# Designing a minibinder against ribosomal protein bS6

The target is the bacterial small ribosomal subunit protein bS6.

Target sequence: MRTYEMMFVLRPDLEEEQVLETKERLQKIIADFGGEFINAADGWGKKRLAYAIDDYVEGIYSLWYFKGKPETVDELDRIIKISENFLRHIIIRQDEK

Starting binder sequence: SKEERLKRLMEEFKEIADEYGGDELKAKVEAVLNSGLSDREKVEKLRQIAREVAEEAEEEEIDIDKQFLARELIKLYNNMADALQ

Predicted structure:
């Protein structure tokens, strides 16, 4: 398994319950596809976007660290791409060597 | 081929820098790509540029575009390093 960092942006008009449900779904995907959630970085949240995305000028920002396999990353990418809750995301491998 | 993949990744790095990074970053990346350096040396210089962007993002209040820019550049140099093997 490798350590990954995921940054993602949710629509600002989601209610707190919807944000929690979306995050819980992502954690379940990580666990179901051979990974392990590590932590969410502090200090993120609703922030102004420099450019509008689908007419939104704000977003709910999260930065997560998890251990996973390629299948873990692939399923996260797939689910995020088809979900209307996400404005933007990126997953990167943390190992530089 | 590995050479074609590496060339494409370097072009993507430039495209991301041009679109999101401003004139100073664009000039730095162009100087590396237009140099007479070997591919391995170019990848190392691009790594240094990506690290500089990431350090700037950490030192500032959250600039979300800079945070994504840094991560996109890091992802690209990781792929370039893999292609060199």

Every structure and effect on binding described here is computed, not measured.

## The start of helix 4 and the loop before it

Consider D65F and D82T, made on the starting design, our first template. Both binder aspartates lie in helix 4: Asp65 pairs with target Arg88 and rests against target Ala50 and Tyr51, while Asp82 pairs with target Arg93. Predicted affinity is sharply lowered, and the template stays. The variant has no reliable placement on the target, plausibly because two salt bridges disappear at once.

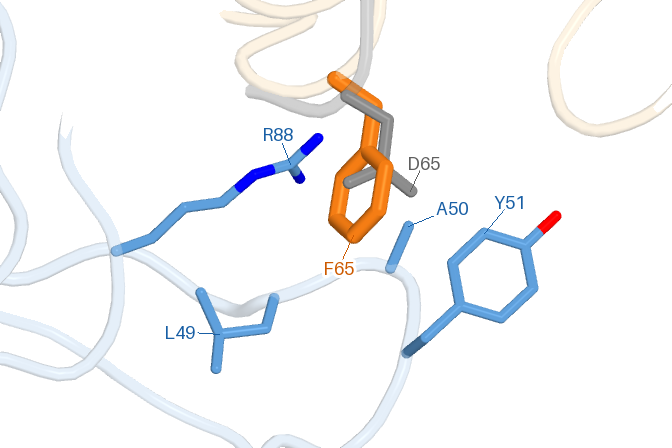
D65F overlaid on the template's pose, with the old side chain gray, the new one orange, and target Leu49, Ala50, Tyr51 and Arg88 blue. Dashes in these pictures mark polar contacts in a single prediction; the discussion ignores those that don't recur across predictions.

The next variant combines R51V and F68P. Binder Arg51, in helix 3, has no steady contact, whereas Phe68, in helix 4, lies against target Met7, Val9, Arg88, His89 and Ile90. The variant is predicted to associate far less readily than the template. No dependable complex emerges. Proline removes the ring from a largely nonpolar patch and probably distorts the helix too.

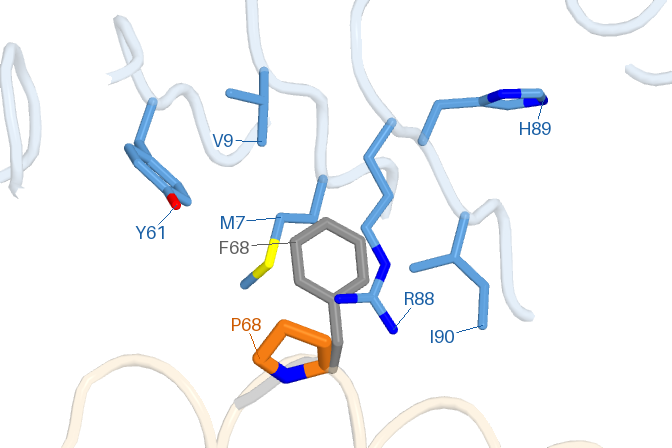
F68P overlaid on the template's pose, near target Met7, Val9 and Ile90.

I62L changes a binder loop residue that touches target Trp44, and D65I replaces the partner of target Arg88. For predicted binding, the pair is strongly unfavorable. The binder's position becomes uncertain. Since isoleucine to leucine is a mild exchange, the lost negative charge is the likelier cause, although the edits are not separated.

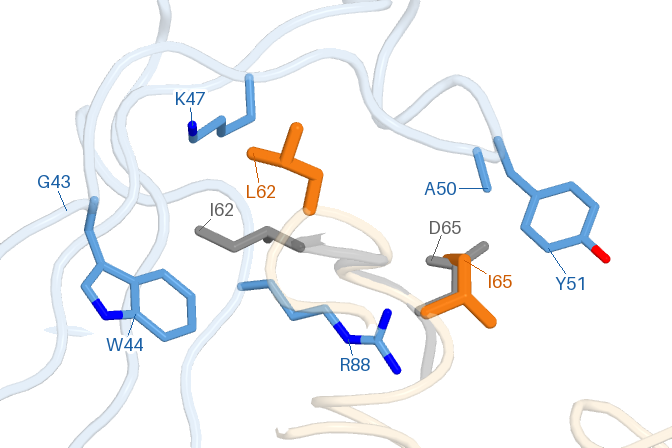
I62L and D65I overlaid on the template's pose, near target Trp44, Tyr51 and Arg88.

I16V and I64V each remove one carbon. Binder Ile16, in helix 1, has no regular target partner, while Ile64, in helix 4, meets target Trp44 and Tyr61. The variant is expected to roughly equal the template in binding and is not adopted. Val64 keeps only the Tyr61 contact, and binder Asn78 now leans on target Arg93. Reaching Trp44 from position 64 appears dispensable.

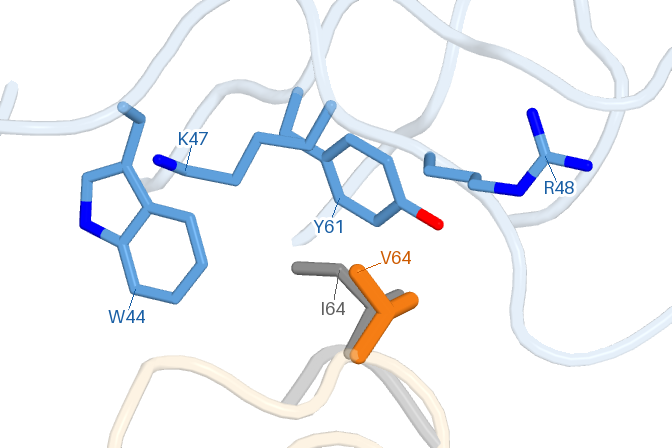
I64V beside target Trp44, Lys47 and Tyr61.

## Helix 4 along the target's strands

Take Q67L with R71H. Binder Gln67 touches target Met7 and Trp44. Binder Arg71 forms a salt bridge with target Glu5 and stretches across target Met7, Leu63, Ile90 and Ile92. Modelled affinity falls far below the template's, and no trustworthy pose remains. Histidine, short and mostly uncharged, probably cannot both cover the nonpolar surface and pair with the acid, though Q67L may share the blame.

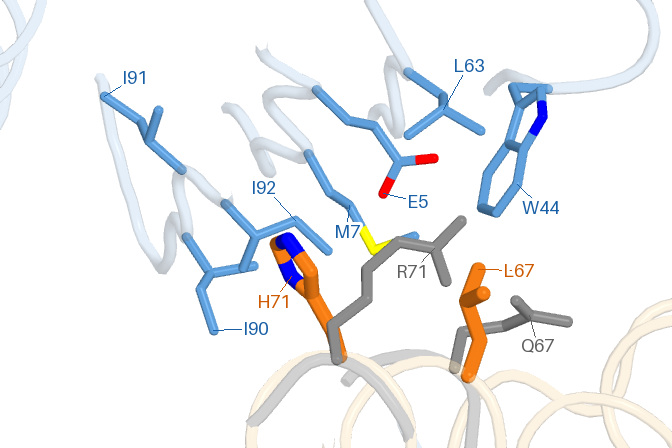
R71H and Q67L overlaid on the template's pose, near target Glu5, Met7, Trp44 and Ile90.

R51K keeps the charge at a binder position without steady contacts, and F68L keeps a hydrophobic residue on the patch around target Met7 and Ile90. The computed result is a binder that associates much less readily and cannot be placed with confidence. Given how mild R51K is, hydrophobicity alone seems insufficient at position 68, where leucine lacks the broad, flat face of a ring.

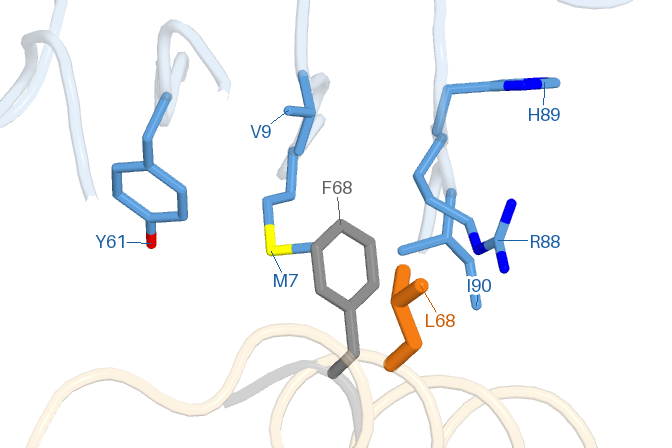
F68L among target Met7, Val9, Arg88 and Ile90.

K14A alters binder helix 1, where Lys14 has no steady target contact. N78Q lengthens a helix 4 residue that only grazes target Arg93 and Asp95. The predicted effect on binding is strongly favorable, and this variant becomes the template. Gln78 hydrogen-bonds to the backbone of Arg93 and lies against that residue, while binder Ile74 gains contact with target Ile92. The extra methylene probably brings the amide within reach of the backbone. Ala14 gains no contact, but could contribute by favoring a helix.

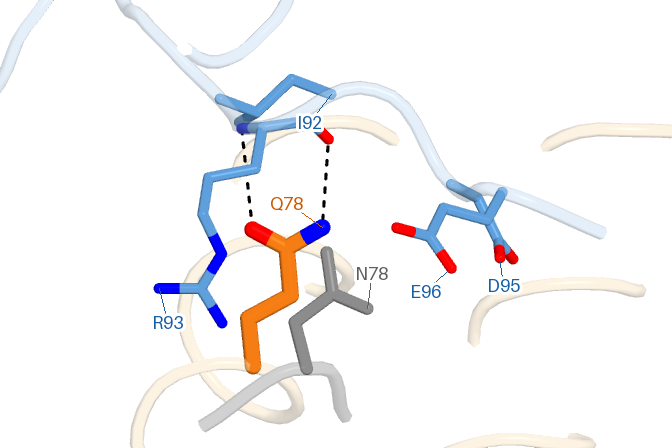
N78Q beside target Ile92, Arg93 and Asp95.

F68E puts an acid in place of the ring on target Met7 and Ile90, and Q78Y replaces the amide bonded to target Arg93. Given these edits, the variant is expected to fall far short of the template in binding. Its pose is unresolved. Either edit could be responsible: burying a charge is costly, and tyrosine is unlikely to reproduce glutamine's hydrogen-bond geometry.

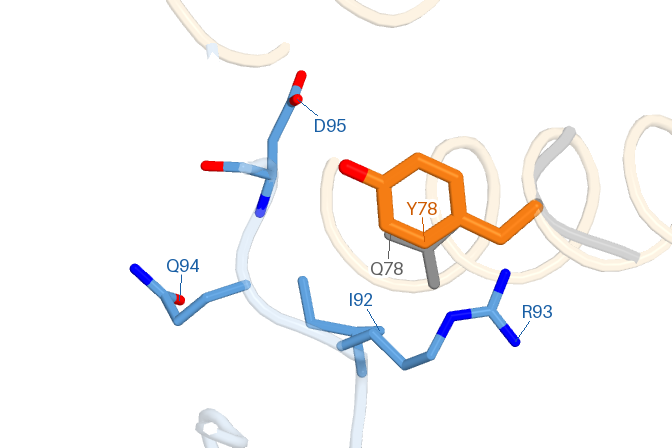
Q78Y overlaid on the template's pose, near target Ile92, Arg93 and Asp95.

Now consider F68Q and R71N. Both original binder residues cover target Met7 and Ile90, and Arg71 also pairs with target Glu5. Predicted affinity drops steeply, with no convincing bound arrangement. Two smaller, neutral amides would presumably leave the nonpolar patch poorly covered and Glu5 without its partner.

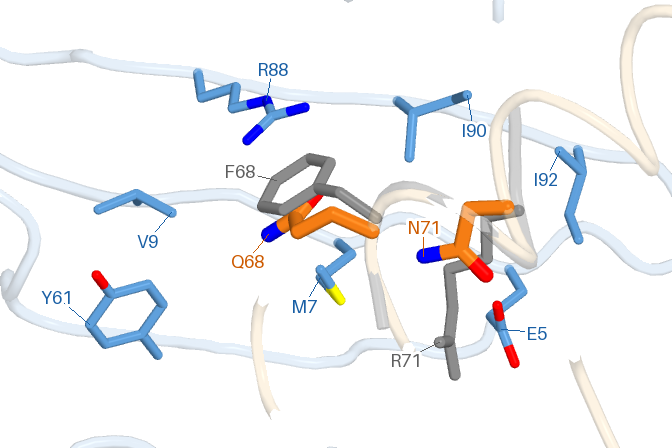
F68Q and R71N overlaid on the template's pose, near target Glu5, Met7 and Ile90.

F68P comes next with Q78S, changing the ring over target Met7 and the amide at target Arg93. This variant is modelled as associating far less readily than the template. Its contacts cannot be assigned. Proline probably disturbs helix 4, and serine is likely too short to reach the target backbone.

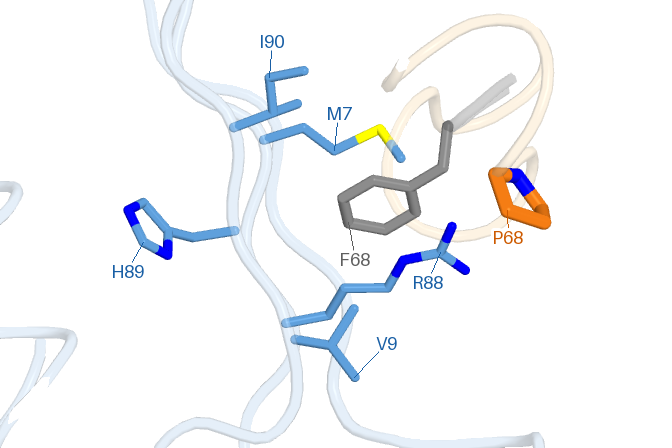
F68P overlaid on the template's pose, near target Met7, His89 and Ile90.

## The charges around target Arg88 and Arg93

D65A and D82L replace the binder aspartates paired with target Arg88 and Arg93, respectively. The computed effect on binding is highly unfavorable. Ala65 sits against target Ala50, Leu82 only brushes Arg93, and binder Ile64 picks up target Lys47. These contacts apparently cannot make up for two salt bridges, though we cannot tell which bridge matters more.

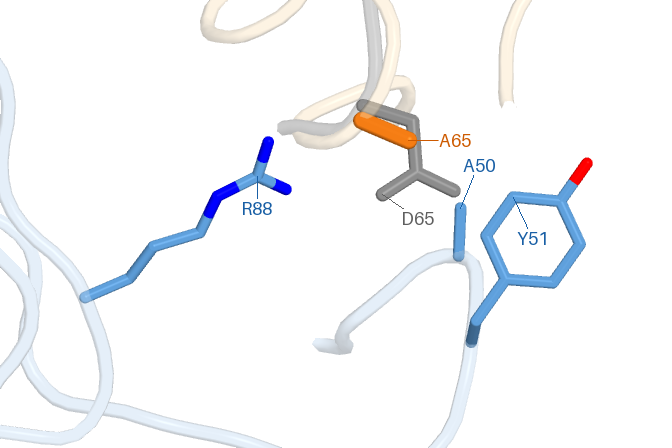
D65A beside target Ala50, Tyr51 and Arg88.

F68Q and E72Q alter the ring on target Met7 and Ile90 together with binder Glu72, which in this template pairs with target Arg88. We expect the variant to bind far more weakly than the template. No clear pose is found. Losing the ring is the likely explanation, as with the earlier substitutions at 68, but the separate effect of E72Q is unknown.

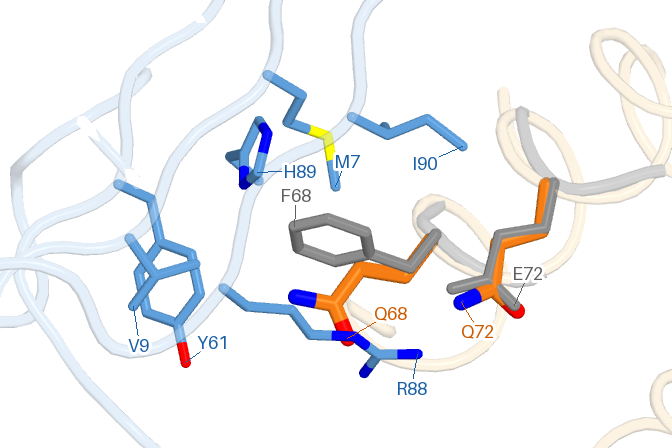
F68Q and E72Q overlaid on the template's pose, near target Met7, Arg88 and Ile90.

Consider two charge reversals, E15K and E72R. Binder Glu15, in helix 1, has no steady target contact, and Glu72 has its bridge to target Arg88. Predicted affinity is raised, making this the new template. Arg72 lies on target Ile90, and binder Lys75 gains a hydrogen bond to the backbone of target Ile91. Meanwhile, binder Gln67 loses target Met7, and binder Arg71 loses target Ile92.

The bridge from position 72 thus seems expendable, perhaps because arginine's long stem suits the nonpolar Ile90 and the new hydrogen bond offsets the losses. Binder Lys15 finds no partner, although an indirect contribution remains possible.

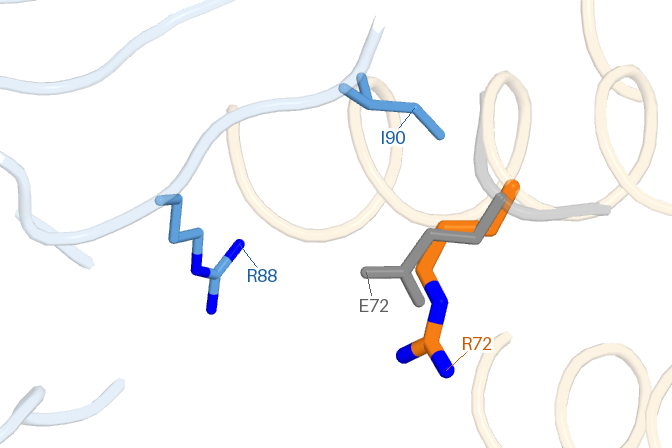
E72R beside target Arg88 and Ile90.

## The helices behind the binding face

K7E in helix 1 and A57M in helix 3 change binder residues with no persistent target contacts. The variant is predicted to associate less readily, so the template stays. Neither new residue engages the target, and binder Ile64 gains a contact with target Leu49. The contacts do not explain this result.

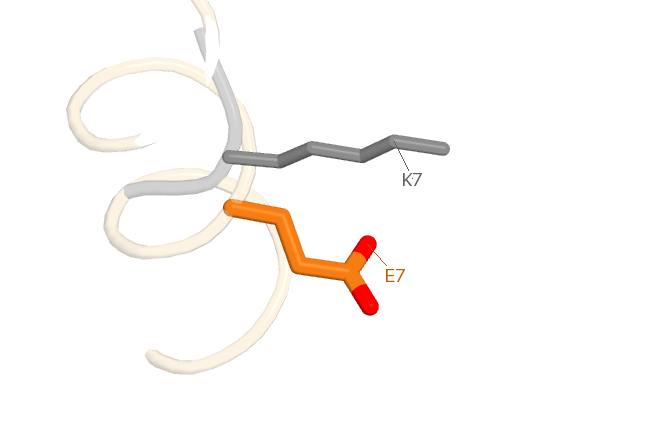
K7E, with no target residue close enough to be drawn.

## The surface from target Ile92 to Trp44

R71Y replaces the binder arginine that pairs with target Glu5 and covers target Met7 and Ile90. It comes with L84E, at a helix 4 position lacking steady contacts. For modelled binding, the combination is very unfavorable, and the variant has no well-defined pose. Tyrosine offers bulk but no positive charge, which suggests that the Glu5 bridge matters. L84E might also affect the binder's own fold.

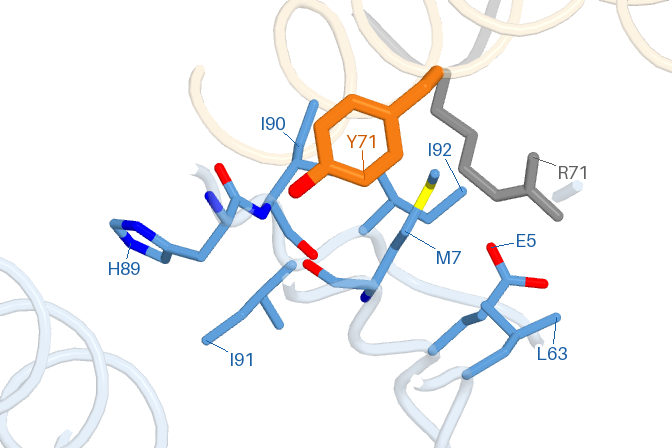
R71Y overlaid on the template's pose, near target Glu5, Met7, Leu63 and Ile90.

Next come Q67Y and K75I. Binder Gln67 now only skims target Trp44, while binder Lys75 lies along target Ile90 and Ile92 and hydrogen-bonds to the Ile91 backbone between them. The variant is expected to trail the template in binding by a wide margin. It cannot be reliably positioned. Isoleucine's side chain cannot supply that hydrogen bond, and tyrosine at 67 may crowd Trp44.

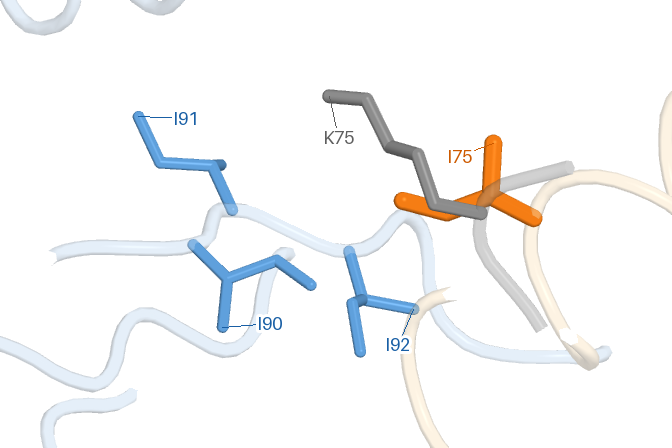
K75I beside target Ile90, Ile91 and Ile92.

Take I64A and Q67A. Binder Ile64 touches target Trp44, Lys47 and Tyr61, and Gln67 has only its glancing contact with Trp44. Computed affinity rises, and both edits enter the template. Ala64 retains Lys47 and Tyr61, Ala67 lightly meets target Met7 and Trp44, and binder Arg71 now rests against its target partner Glu5. Smaller side chains may let helix 4 settle better, and alanine favors helices, but neither edit can be credited alone.

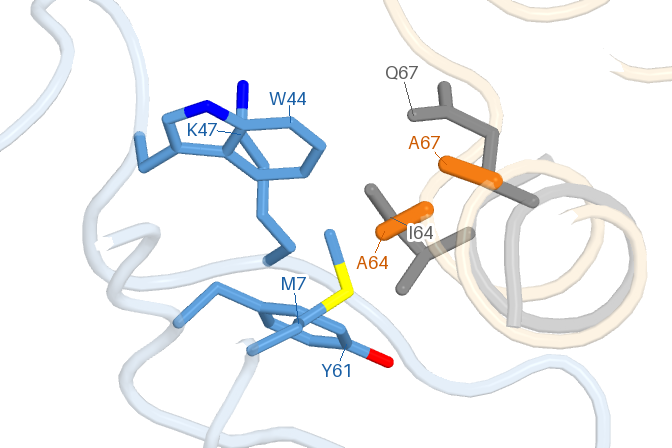
I64A and Q67A beside target Met7, Trp44, Lys47 and Tyr61.

A64I restores isoleucine where alanine touches target Lys47 and Tyr61, and Q78Y replaces the glutamine bonded to the backbone of target Arg93. In the prediction, this variant associates far less readily than the template and has no secure pose. Earlier templates accommodate Ile64, whereas both variants with Tyr78 fare badly, so the loss of glutamine is the stronger suspect.

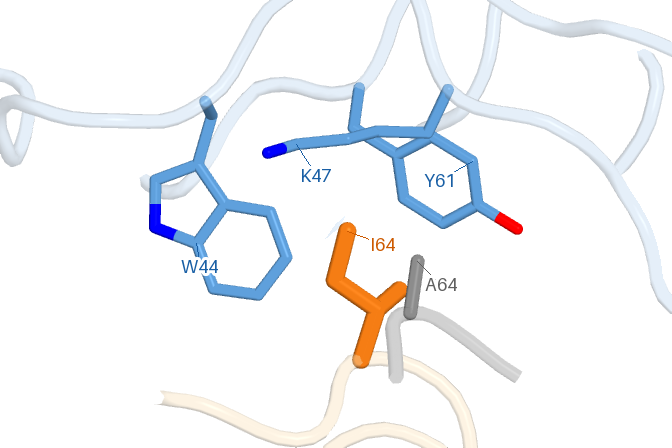
A64I overlaid on the template's pose, near target Trp44, Lys47 and Tyr61.

I62M changes a binder loop residue that no longer has a steady contact. F68Y adds a hydroxyl to the ring lying on target Met7, Arg88, His89 and Ile90. The pair has essentially no effect on predicted binding, and the template is kept. Met62 gains no partner, while Tyr68 retains all those contacts except His89. Among the replacements tried at 68, only tyrosine is aromatic and only its variant holds level, which suggests that the ring is what counts.

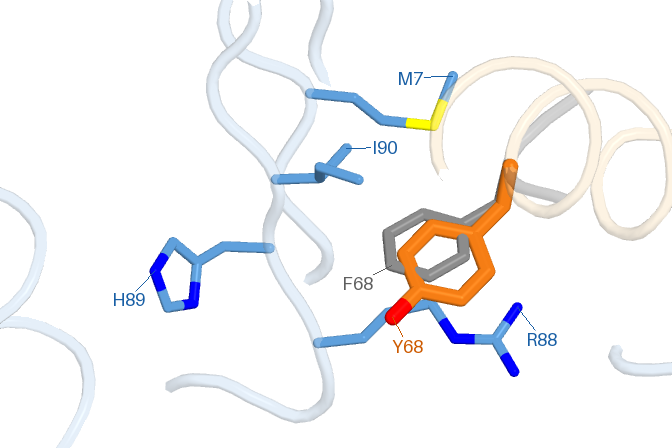
F68Y among target Met7, Arg88, His89 and Ile90.

## The whole interface

The best design carries K14A, E15K, I64A, Q67A, E72R and N78Q, and is predicted to bind far better than the starting design, with a confidently modelled interface.

Final binder sequence: SKEERLKRLMEEFAKIADEYGGDELKAKVEAVLNSGLSDREKVEKLRQIAREVAEEAEEEEIDADKAFLARRLIKLYQNMADALQ

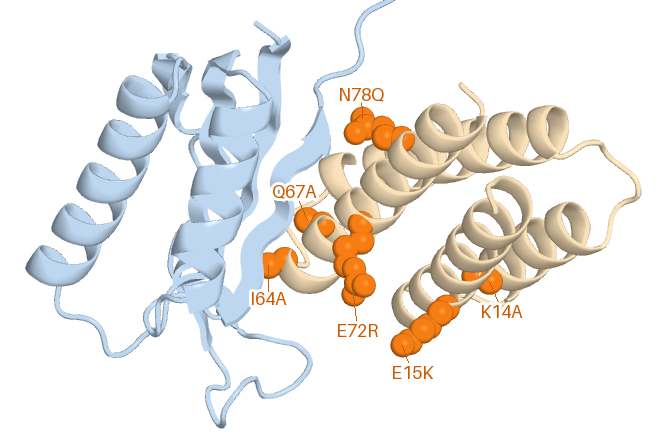
The final complex, with the target pale blue, the binder pale orange and the side chains that differ from the start as orange spheres.

The predictions favor a helix laid across the target's strands, with a nonpolar center and polar anchors around it. At the center, they favor an aromatic ring at binder position 68, over target Met7 and Ile90, and arginine at 71 to cover the same surface while pairing with target Glu5. Binder Arg72, Ile74 and Lys75 extend the cover over target Ile90 and Ile92.

Long polar side chains suit the target's backbone, with binder Lys75 reaching target Ile91 and binder Gln78 reaching target Arg93. Acids are favored at binder positions 65 and 82, opposite target Arg88 and Arg93, and alanines at 64 and 67. In the final model, binder Arg51 also forms a salt bridge, and binder Tyr77 a hydrogen bond, with target Asp95, though the value of these contacts is untested.

The predictions argue against proline or other nonaromatic residues at 68, replacing the arginine at 71, tyrosine at 78, and removing both aspartates. Because every variant carries two edits, these preferences are inferences, firmest where several variants point the same way.